Student: The target is the DNA topology modulation protein FlaR from Paenisporosarcina: MANKIRIVGSVGSGKTTLARKLAVQKGIEMHSLDDVVWSRCAGGDIRNSEEKRDSQLADIISQPTWIIEGTHLGWSMKTFEEADQIIFLHPRLSVRLYRISRRFYKQKRGTENASYTPTWRMYGRMFKWTYHYETIFKKQVRGIINNAPEKAVEIRDGRELGV

The starting nanobody, numbered sequentially along its chain, is: QVQLVESGGGLVQPGGSLRLSCAASGRTFRISFYNWVRQPPGKGLEWVSGILAKPDFTVYADSVEGRFTIIRDNDKKMVYLQMTSLKTEDTAVYYCAKDFEIDENGDLTFDSEGQGTQVTVSS

Predicted complex (target, then binder):
């Protein structure tokens, strides 16, 4: 039975939703790497120093059980080493593109409070995000998984794990 | 804080070889994820290679796979990039970094503190 679970996926993968469902199912506390990078304050999020980020991560992984989800790889490599199970969640490209576009649209409306007119520059940025995450991120995660294949699973959808 | 300093660049002919070095300093050097990235003339940053957790655990961009080898020496606090079969398109300033991010514009950024090292492949 896996007691330390690392969930990894790119933007739009559904990793947070999967983490939350597994946390409820197993009775294990979940943590988002975004909450380790950022301090959530009433006046807005503040980016933690590398020292605070690394210290908070060390505190989390020292616990006997945890679920950690996030896109960050470099500074969070210890989570892959300490995990009992690694879950790579990478849904079909069309699903990811839809989720990324929806999030981008909502952020523009929520932060700028102006009418949207899609531009070629906006589509260019979305393409760059997709390209970099599909080519670089996927290679890096598969490298991690190939180093420990006995504890890794690659899935397209969280329902493949019965949640 | 870890400070990373690149060296070993130079001018080589196509087909030649070169070994880049990345010296890490500070008390916090850890067995962690290290990367080489490069910036070709007039272009943005491009990821080249990464070494994860262990020396035997390496990943490469398609453009360099089979030609470049990333190596980590934890005792010497060094990361290397052994380059062979160099091509003119490998001409760039090379940087090492612990991590990289994709910014709001979709461009690669990274936490390098060094000046980089110039590699020029020219006949």
């Amino acid at each position: 039975m896996a007691n330390k679970i690392r969930i990894v996926g790119s933007v739009g993968s559904g990793k947070t939703t999967l983490a939350r469902k597994l946390a409820v199912q197993k009775g294990i506390e979940m943590h988002s790497l975004d909450d380790v990078v950022w301090s959530r304050c009433a006046g807005g999020d503040i980016r933690n120093s590398e020292e605070k980020r690394d210290s908070q991560l060390a505190d989390i992984i020292s616990q006997p059980t945890w679920i950690i989800e996030g896109t960050h790889l470099g500074w969070s490599m210890k989570t892959f080493e300490e995990a009992d199970q690694i879950i790579f969640l990478h849904p079909r490209l069309s699903v990811r593109l839809y989720r990324i576009s929806r999030r981008f649209y909502k952020q523009k409306r929520g932060t700028e409070n102006a009418s949207y007119t899609p531009t070629w520059r906006m589509y260019g940025r979305m393409f760059k995000w997709t390209y970099h995450y599909e080519t670089i991120f996927k290679k890096q995660v598969r490298g991690i998984i190939n180093n420990a294949p006995e504890k890794a699973v690659e899935i397209r959808d969280g329902r493949e794990l019965g949640v | 804080q870890v400070q990373l300093v690149e060296s070993g660049g130079g001018l080589v002919q196509p087909g030649g070889s070169l070994r880049l070095s990345c010296a890490a300093s500070g008390r916090t050097f850890r067995i962690s994820f290290y990367n080489w990235v490069r910036q070709p003339p007039g272009k943005g940053l491009e990821w080249v290679s990464g070494i994860l957790a262990k020396p035997d655990f390496t990943v490469y961009a398609d453009s360099v796979e089979g030609r470049f080898t990333i190596i980590r020496d934890n005792d010497k606090k060094m990361v290397y990039l052994q380059m062979t079969s160099l091509k003119t398109e490998d001409t760039a300033v090379y940087y090492c970094a612990k991590d990289f991010e994709i910014d709001e514009n979709g461009d690669l950024t990274f936490d390098s503190e060094g000046q980089g090292t110039q590699v020029t492949v020219s006949s």

Tutor: Every structure and outcome here is a model's prediction, not an experimental measurement.

Student: The first round is L52F/F57D/E104P. Binder L52 rests on target M77 and I144, F57 covers G143, I144 and N147, and E104 grazes R125 and W129. Is the variant a stronger binder or a weaker one?

Tutor: A much weaker one is predicted, so the start remains the parent. No reliable bound arrangement emerges. Putting a charge beside target I144 may be costly, but the three mutations cannot be separated.

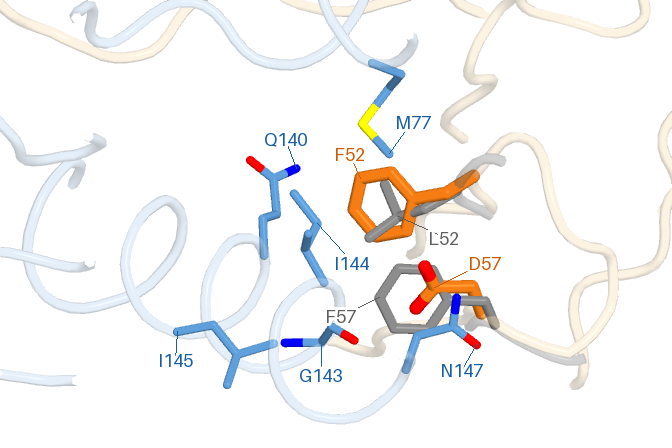
L52F and F57D overlaid on the parent's pose near target M77, I144 and N147, with old side chains gray, new ones orange and target residues blue. Throughout, dashed lines are the polar contacts of just the one model drawn; only those that persist from model to model count as bonds in the text.

Student: Binder I102 nestles against target W129, H132 and Y133, while D99 skims G74 and W75, and D103 skims W129. Can I order D99T/I102Y/D103N without losing binding?

Tutor: No, predicted binding drops sharply, and the variant cannot be placed with confidence. Tyrosine may be too bulky for that aromatic patch, though removing two negative charges could also matter.

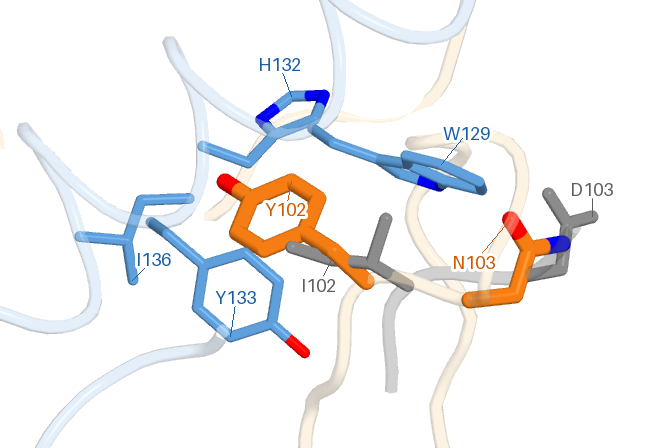
I102Y and D103N overlaid on the parent's pose near target W129, H132 and Y133.

Student: Binder A53 hardly reaches target M77 and E81, F57 covers G143, I144 and N147, and F100 lies against I136 and Q140. Is A53Y/F57M/F100V predicted to bind more strongly?

Tutor: Yes, it is predicted to, and it becomes the parent. Binder Y53 rests on target M77 and hydrogen-bonds to N147, while M57 keeps only N147 and V100 just brushes Q140. Tyrosine's reach may outweigh the lost packing, but neighboring contacts shift too, and no single mutation earns the credit.

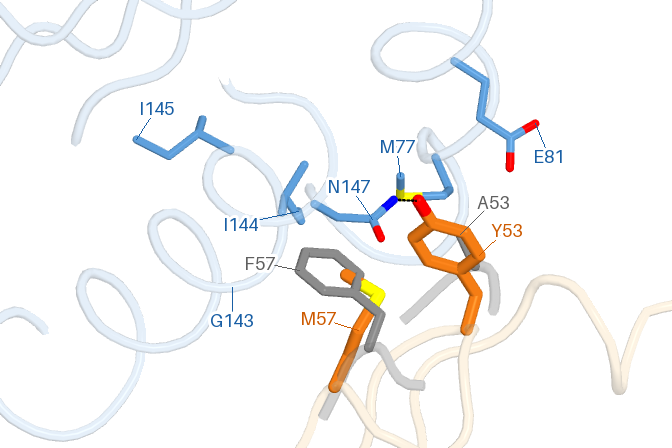
F57M and A53Y beside target M77, E81, I144 and N147.

Student: Besides those Y53 contacts, binder E101 now hydrogen-bonds to target H72 and W75, and E104 has a backbone hydrogen bond to W129. Does Y53R/E101D/E104D weaken or strengthen the grip?

Tutor: It weakens the predicted grip, so the parent stays. Binder R53 keeps target M77 and forms a salt bridge with E81, D101 bonds to H72 but not W75, and D104's backbone bond goes to R125. The lost hydrogen bonds may cost more than the new pairings return.

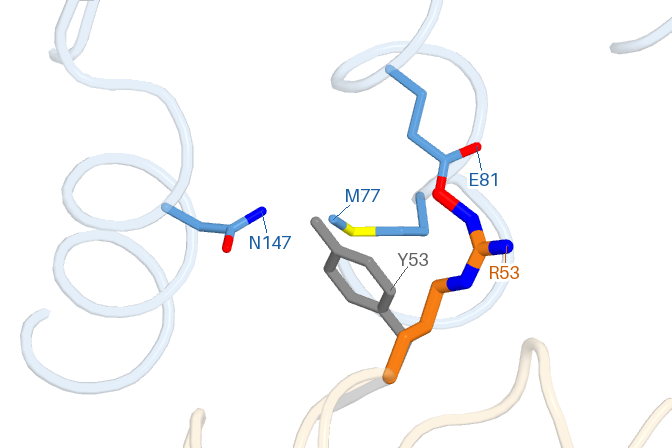
Y53R beside target M77, E81 and N147.

Student: Binder G106 makes a backbone hydrogen bond to target H132. Which describes G106Y, stronger than the parent or weaker?

Tutor: Far weaker in the prediction, with no dependable bound structure. Glycine allows close approaches and unusual backbone angles, so a large ring here probably disturbs the loop's fit against the target helix.

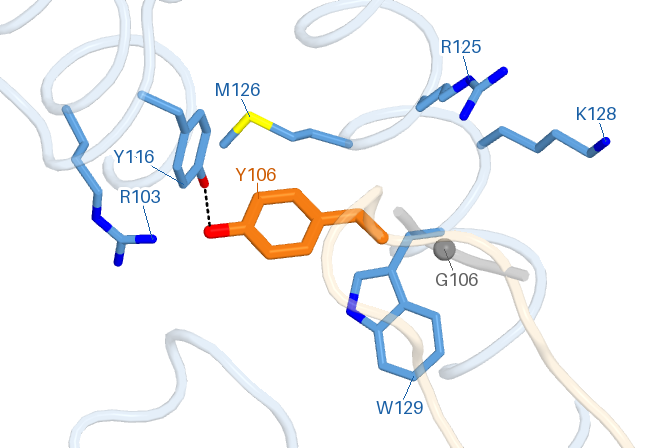
G106Y among target R125, K128 and W129.

Student: Binder D107 forms a salt bridge with target K128. Can I order D107L without worrying about binding?

Tutor: No, binding is expected to fall steeply. Leucine only grazes target R125 and W129, and binder D99, E101 and I102 lose packing against G74, H72 and H132, respectively. The charge pair plausibly anchors the whole loop.

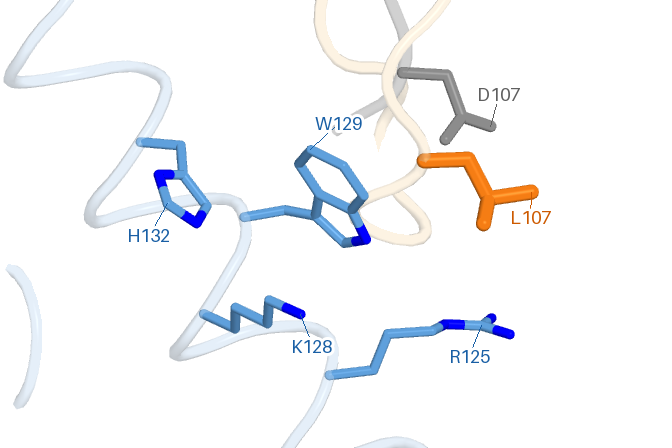
D107L near target R125, K128, W129 and H132.

Student: Binder N35 hydrogen-bonds to target Q140, K54 leans on and hydrogen-bonds to N147, and V100 brushes Q140. Is N35Y/K54Y/V100L predicted to bind more strongly?

Tutor: No, it is predicted to bind far more weakly, and its placement is too uncertain to read contacts. Swapping two hydrogen-bonding side chains for bulky rings may be responsible.

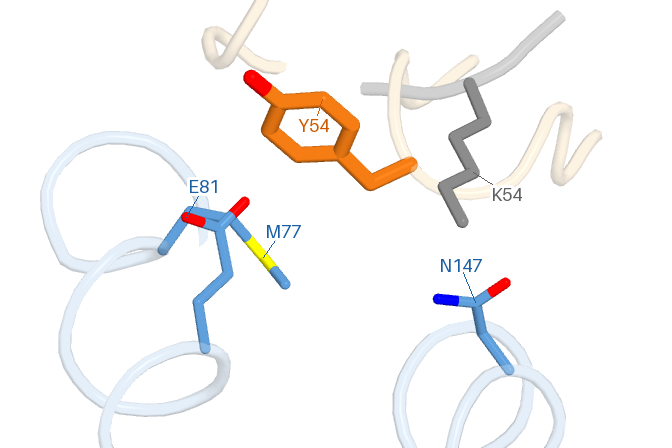
K54Y overlaid on the parent's pose near target M77, E81 and N147.

Student: Binder Y53 rests on target M77 and hydrogen-bonds to N147. Does Y53N loosen or tighten the grip?

Tutor: Neither, the computed grip is essentially unchanged, and the parent keeps tyrosine. Binder N53 still meets target M77 and hydrogen-bonds to E81 instead, while binder W47 loses T135. Packing plus a hydrogen bond seems sufficient here, even without a ring.

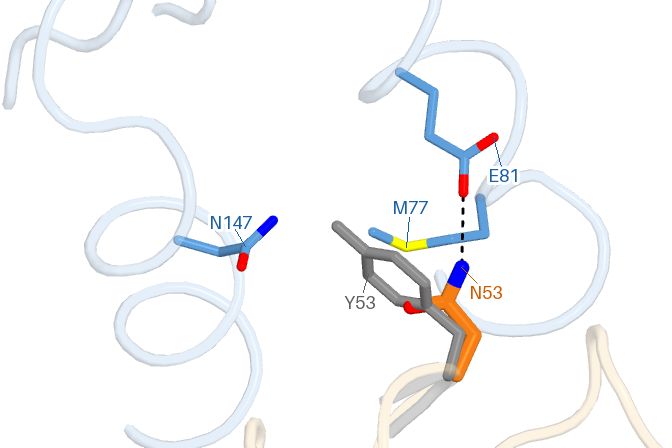
Y53N beside target M77, E81 and N147.

Student: In this parent, binder L52 sits against target Q140 and G143. Does L52F alone give a stronger binder or a weaker one?

Tutor: A stronger one is predicted, and it becomes the parent. F52 keeps both contacts and adds target M77 and I144, so the ring probably fills this largely nonpolar surface better. Binder F33 gives up L73, M77 and I144 for Q140, while V59 gains Q140 and Y53 gains E81. The first round's loss therefore more likely reflects its other mutations or its different parent.

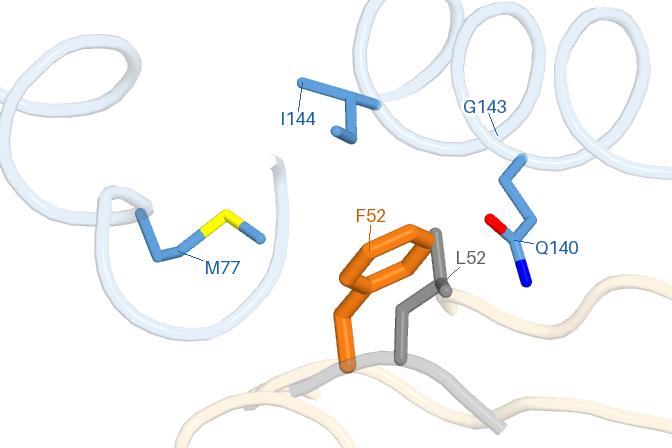
L52F against target M77, Q140, G143 and I144.

Student: Back at binder G106, with its backbone bond to target H132, can I safely order G106V?

Tutor: No, predicted binding drops. Valine lies against target K128 and W129, but the H132 bond disappears and binder L108 leaves I136. Binder Y60 and E65 gain polar contacts with target K139, apparently too little to offset a disturbed loop.

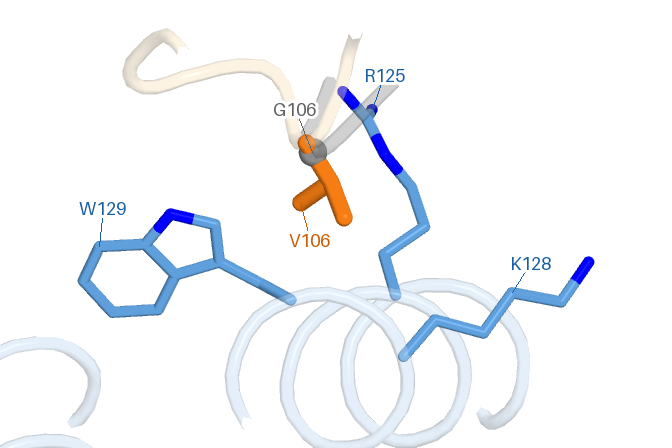
G106V near target R125, K128 and W129.

Student: Binder D111 sits close to target E50, another negative charge. Is D111R predicted to bind more strongly?

Tutor: No, modelled binding is weaker. Arginine makes only glancing contact with E50, without a salt bridge. The contacts do not explain the loss, though binder K98 already pairs with E50, perhaps leaving little for another positive charge to gain.

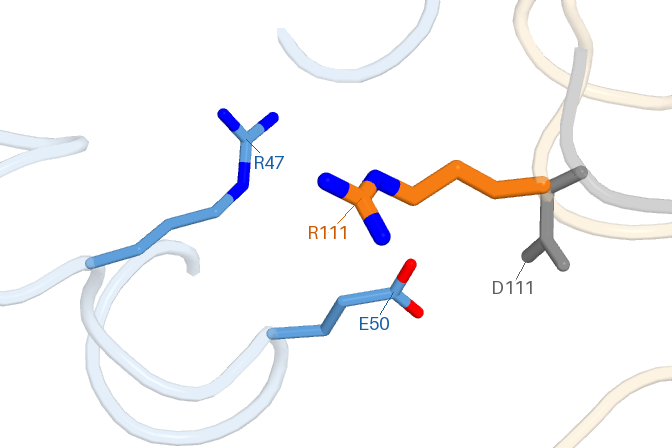
D111R near target R47 and E50.

Student: Binder F52 spans target M77, Q140, G143 and I144, K54 hydrogen-bonds to N147, and E104 skims W129. Does F52Y/K54G/E104D weaken or strengthen the grip?

Tutor: It greatly weakens the predicted grip. Binder Y52 retains only target M77, G54 has no lasting contact, and D104 merely brushes R125 and W129. A hydroxyl may suit the nonpolar patch poorly, and losing the lysine's bond could add to the damage.

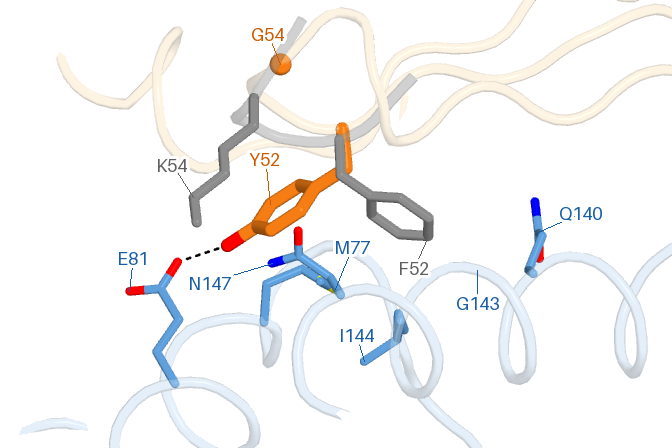
F52Y and K54G near target M77, Q140, I144 and N147.

Student: G106M also replaces the binder glycine whose backbone bonds to target H132. Is it stronger than the parent, or weaker?

Tutor: Weaker, by prediction. Methionine rests on target W129, but the H132 bond goes, as do binder I102's packing against H132 and D103's backbone bond to W129. New polar contacts form with target E81 and K139. Still, aromatic, branched and flexible replacements all do worse, suggesting that this loop needs glycine.

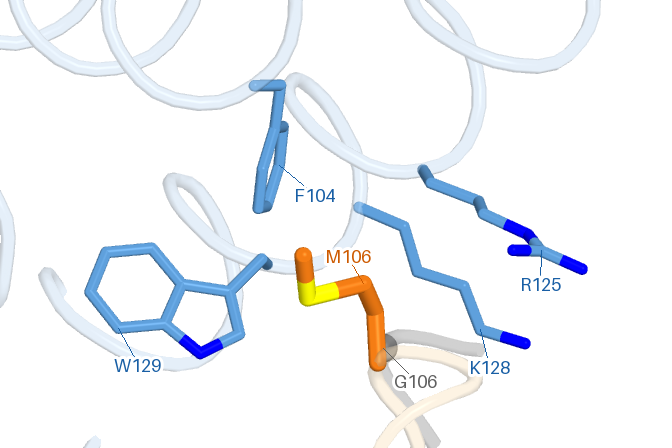
G106M near target R125, K128 and W129.

Student: Binder E101 now only grazes target R47. Can I order E101D without losing binding?

Tutor: No, binding is expected to drop. The shorter aspartate lightly touches target H72 and Y133, and such faint contacts offer no clear explanation. The result does suggest that E101D contributes to the loss with Y53R/E101D/E104D.

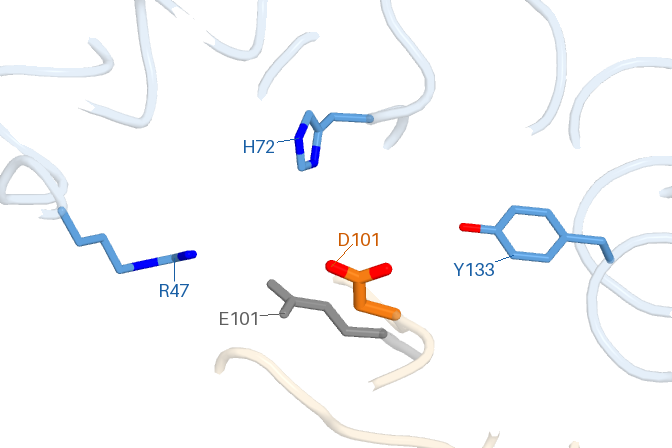
E101D near target R47, H72 and Y133.

Student: Binder Y53 meets target M77 and E81 and hydrogen-bonds to N147. Binder D99 skims G74 and W75, and N105 skims R125, K128 and W129. Is Y53R/D99E/N105Y predicted to bind more strongly?

Tutor: No, it is predicted to bind more weakly, so the parent stays. Binder R53 forms a salt bridge with target E81 but loses M77 and N147. Binder E99 meets G74 and hydrogen-bonds to W75's backbone, and Y105 rests on R125. Both variants containing R53 do worse despite that bridge, though neither isolates it.

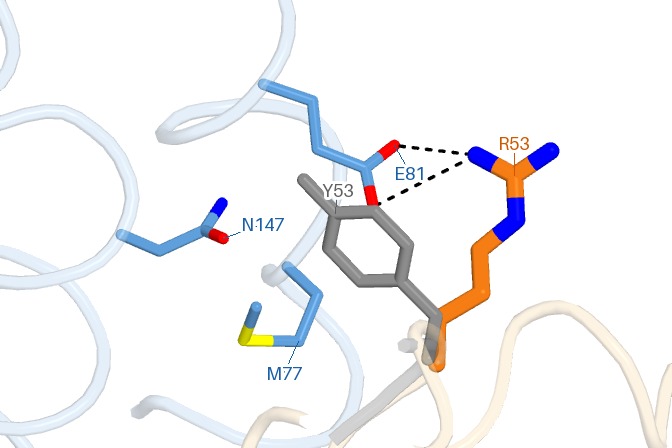
Y53R near target M77, E81 and N147.

Student: Which design is best overall?

Tutor: The one carrying L52F/A53Y/F57M/F100V. It is predicted to bind far better than the start, with moderate confidence in its interface. Its sequence is: QVQLVESGGGLVQPGGSLRLSCAASGRTFRISFYNWVRQPPGKGLEWVSGIFYKPDMTVYADSVEGRFTIIRDNDKKMVYLQMTSLKTEDTAVYYCAKDVEIDENGDLTFDSEGQGTQVTVSS

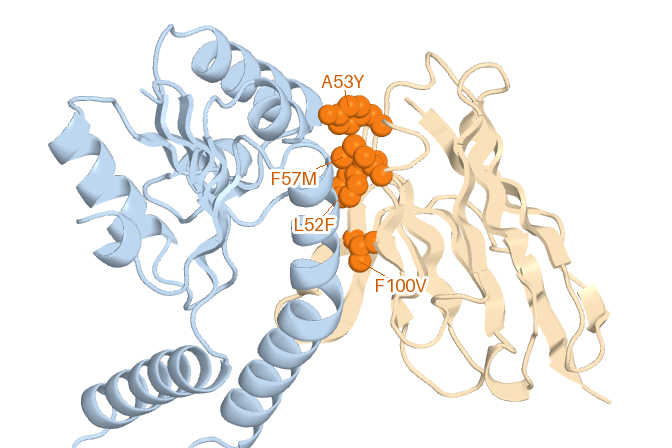
The final complex, with the target pale blue, the binder pale orange and side chains that differ from the start as orange spheres.

Student: What does this target want from a binder?

Tutor: The predictions favor phenylalanine at binder position 52, covering target M77, Q140, G143 and I144. Position 53 suits a side chain that both packs and hydrogen-bonds, such as tyrosine or asparagine. Around them, polar binder N35 and K54 bond to target Q140 and N147.

In the binder's long loop, they favor aliphatic I102 and L108 against the target helix bearing W129, H132 and I136, glycine at 106 for the backbone bond to H132, and aspartate at 107 to pair with K128. Binder D62 and K98 add salt bridges to target K139 and E50.

They argue against adding a side chain at binder 106, making 107 nonpolar, shortening E101 or reversing D111's charge, even where a contact looks faint or unfavorable.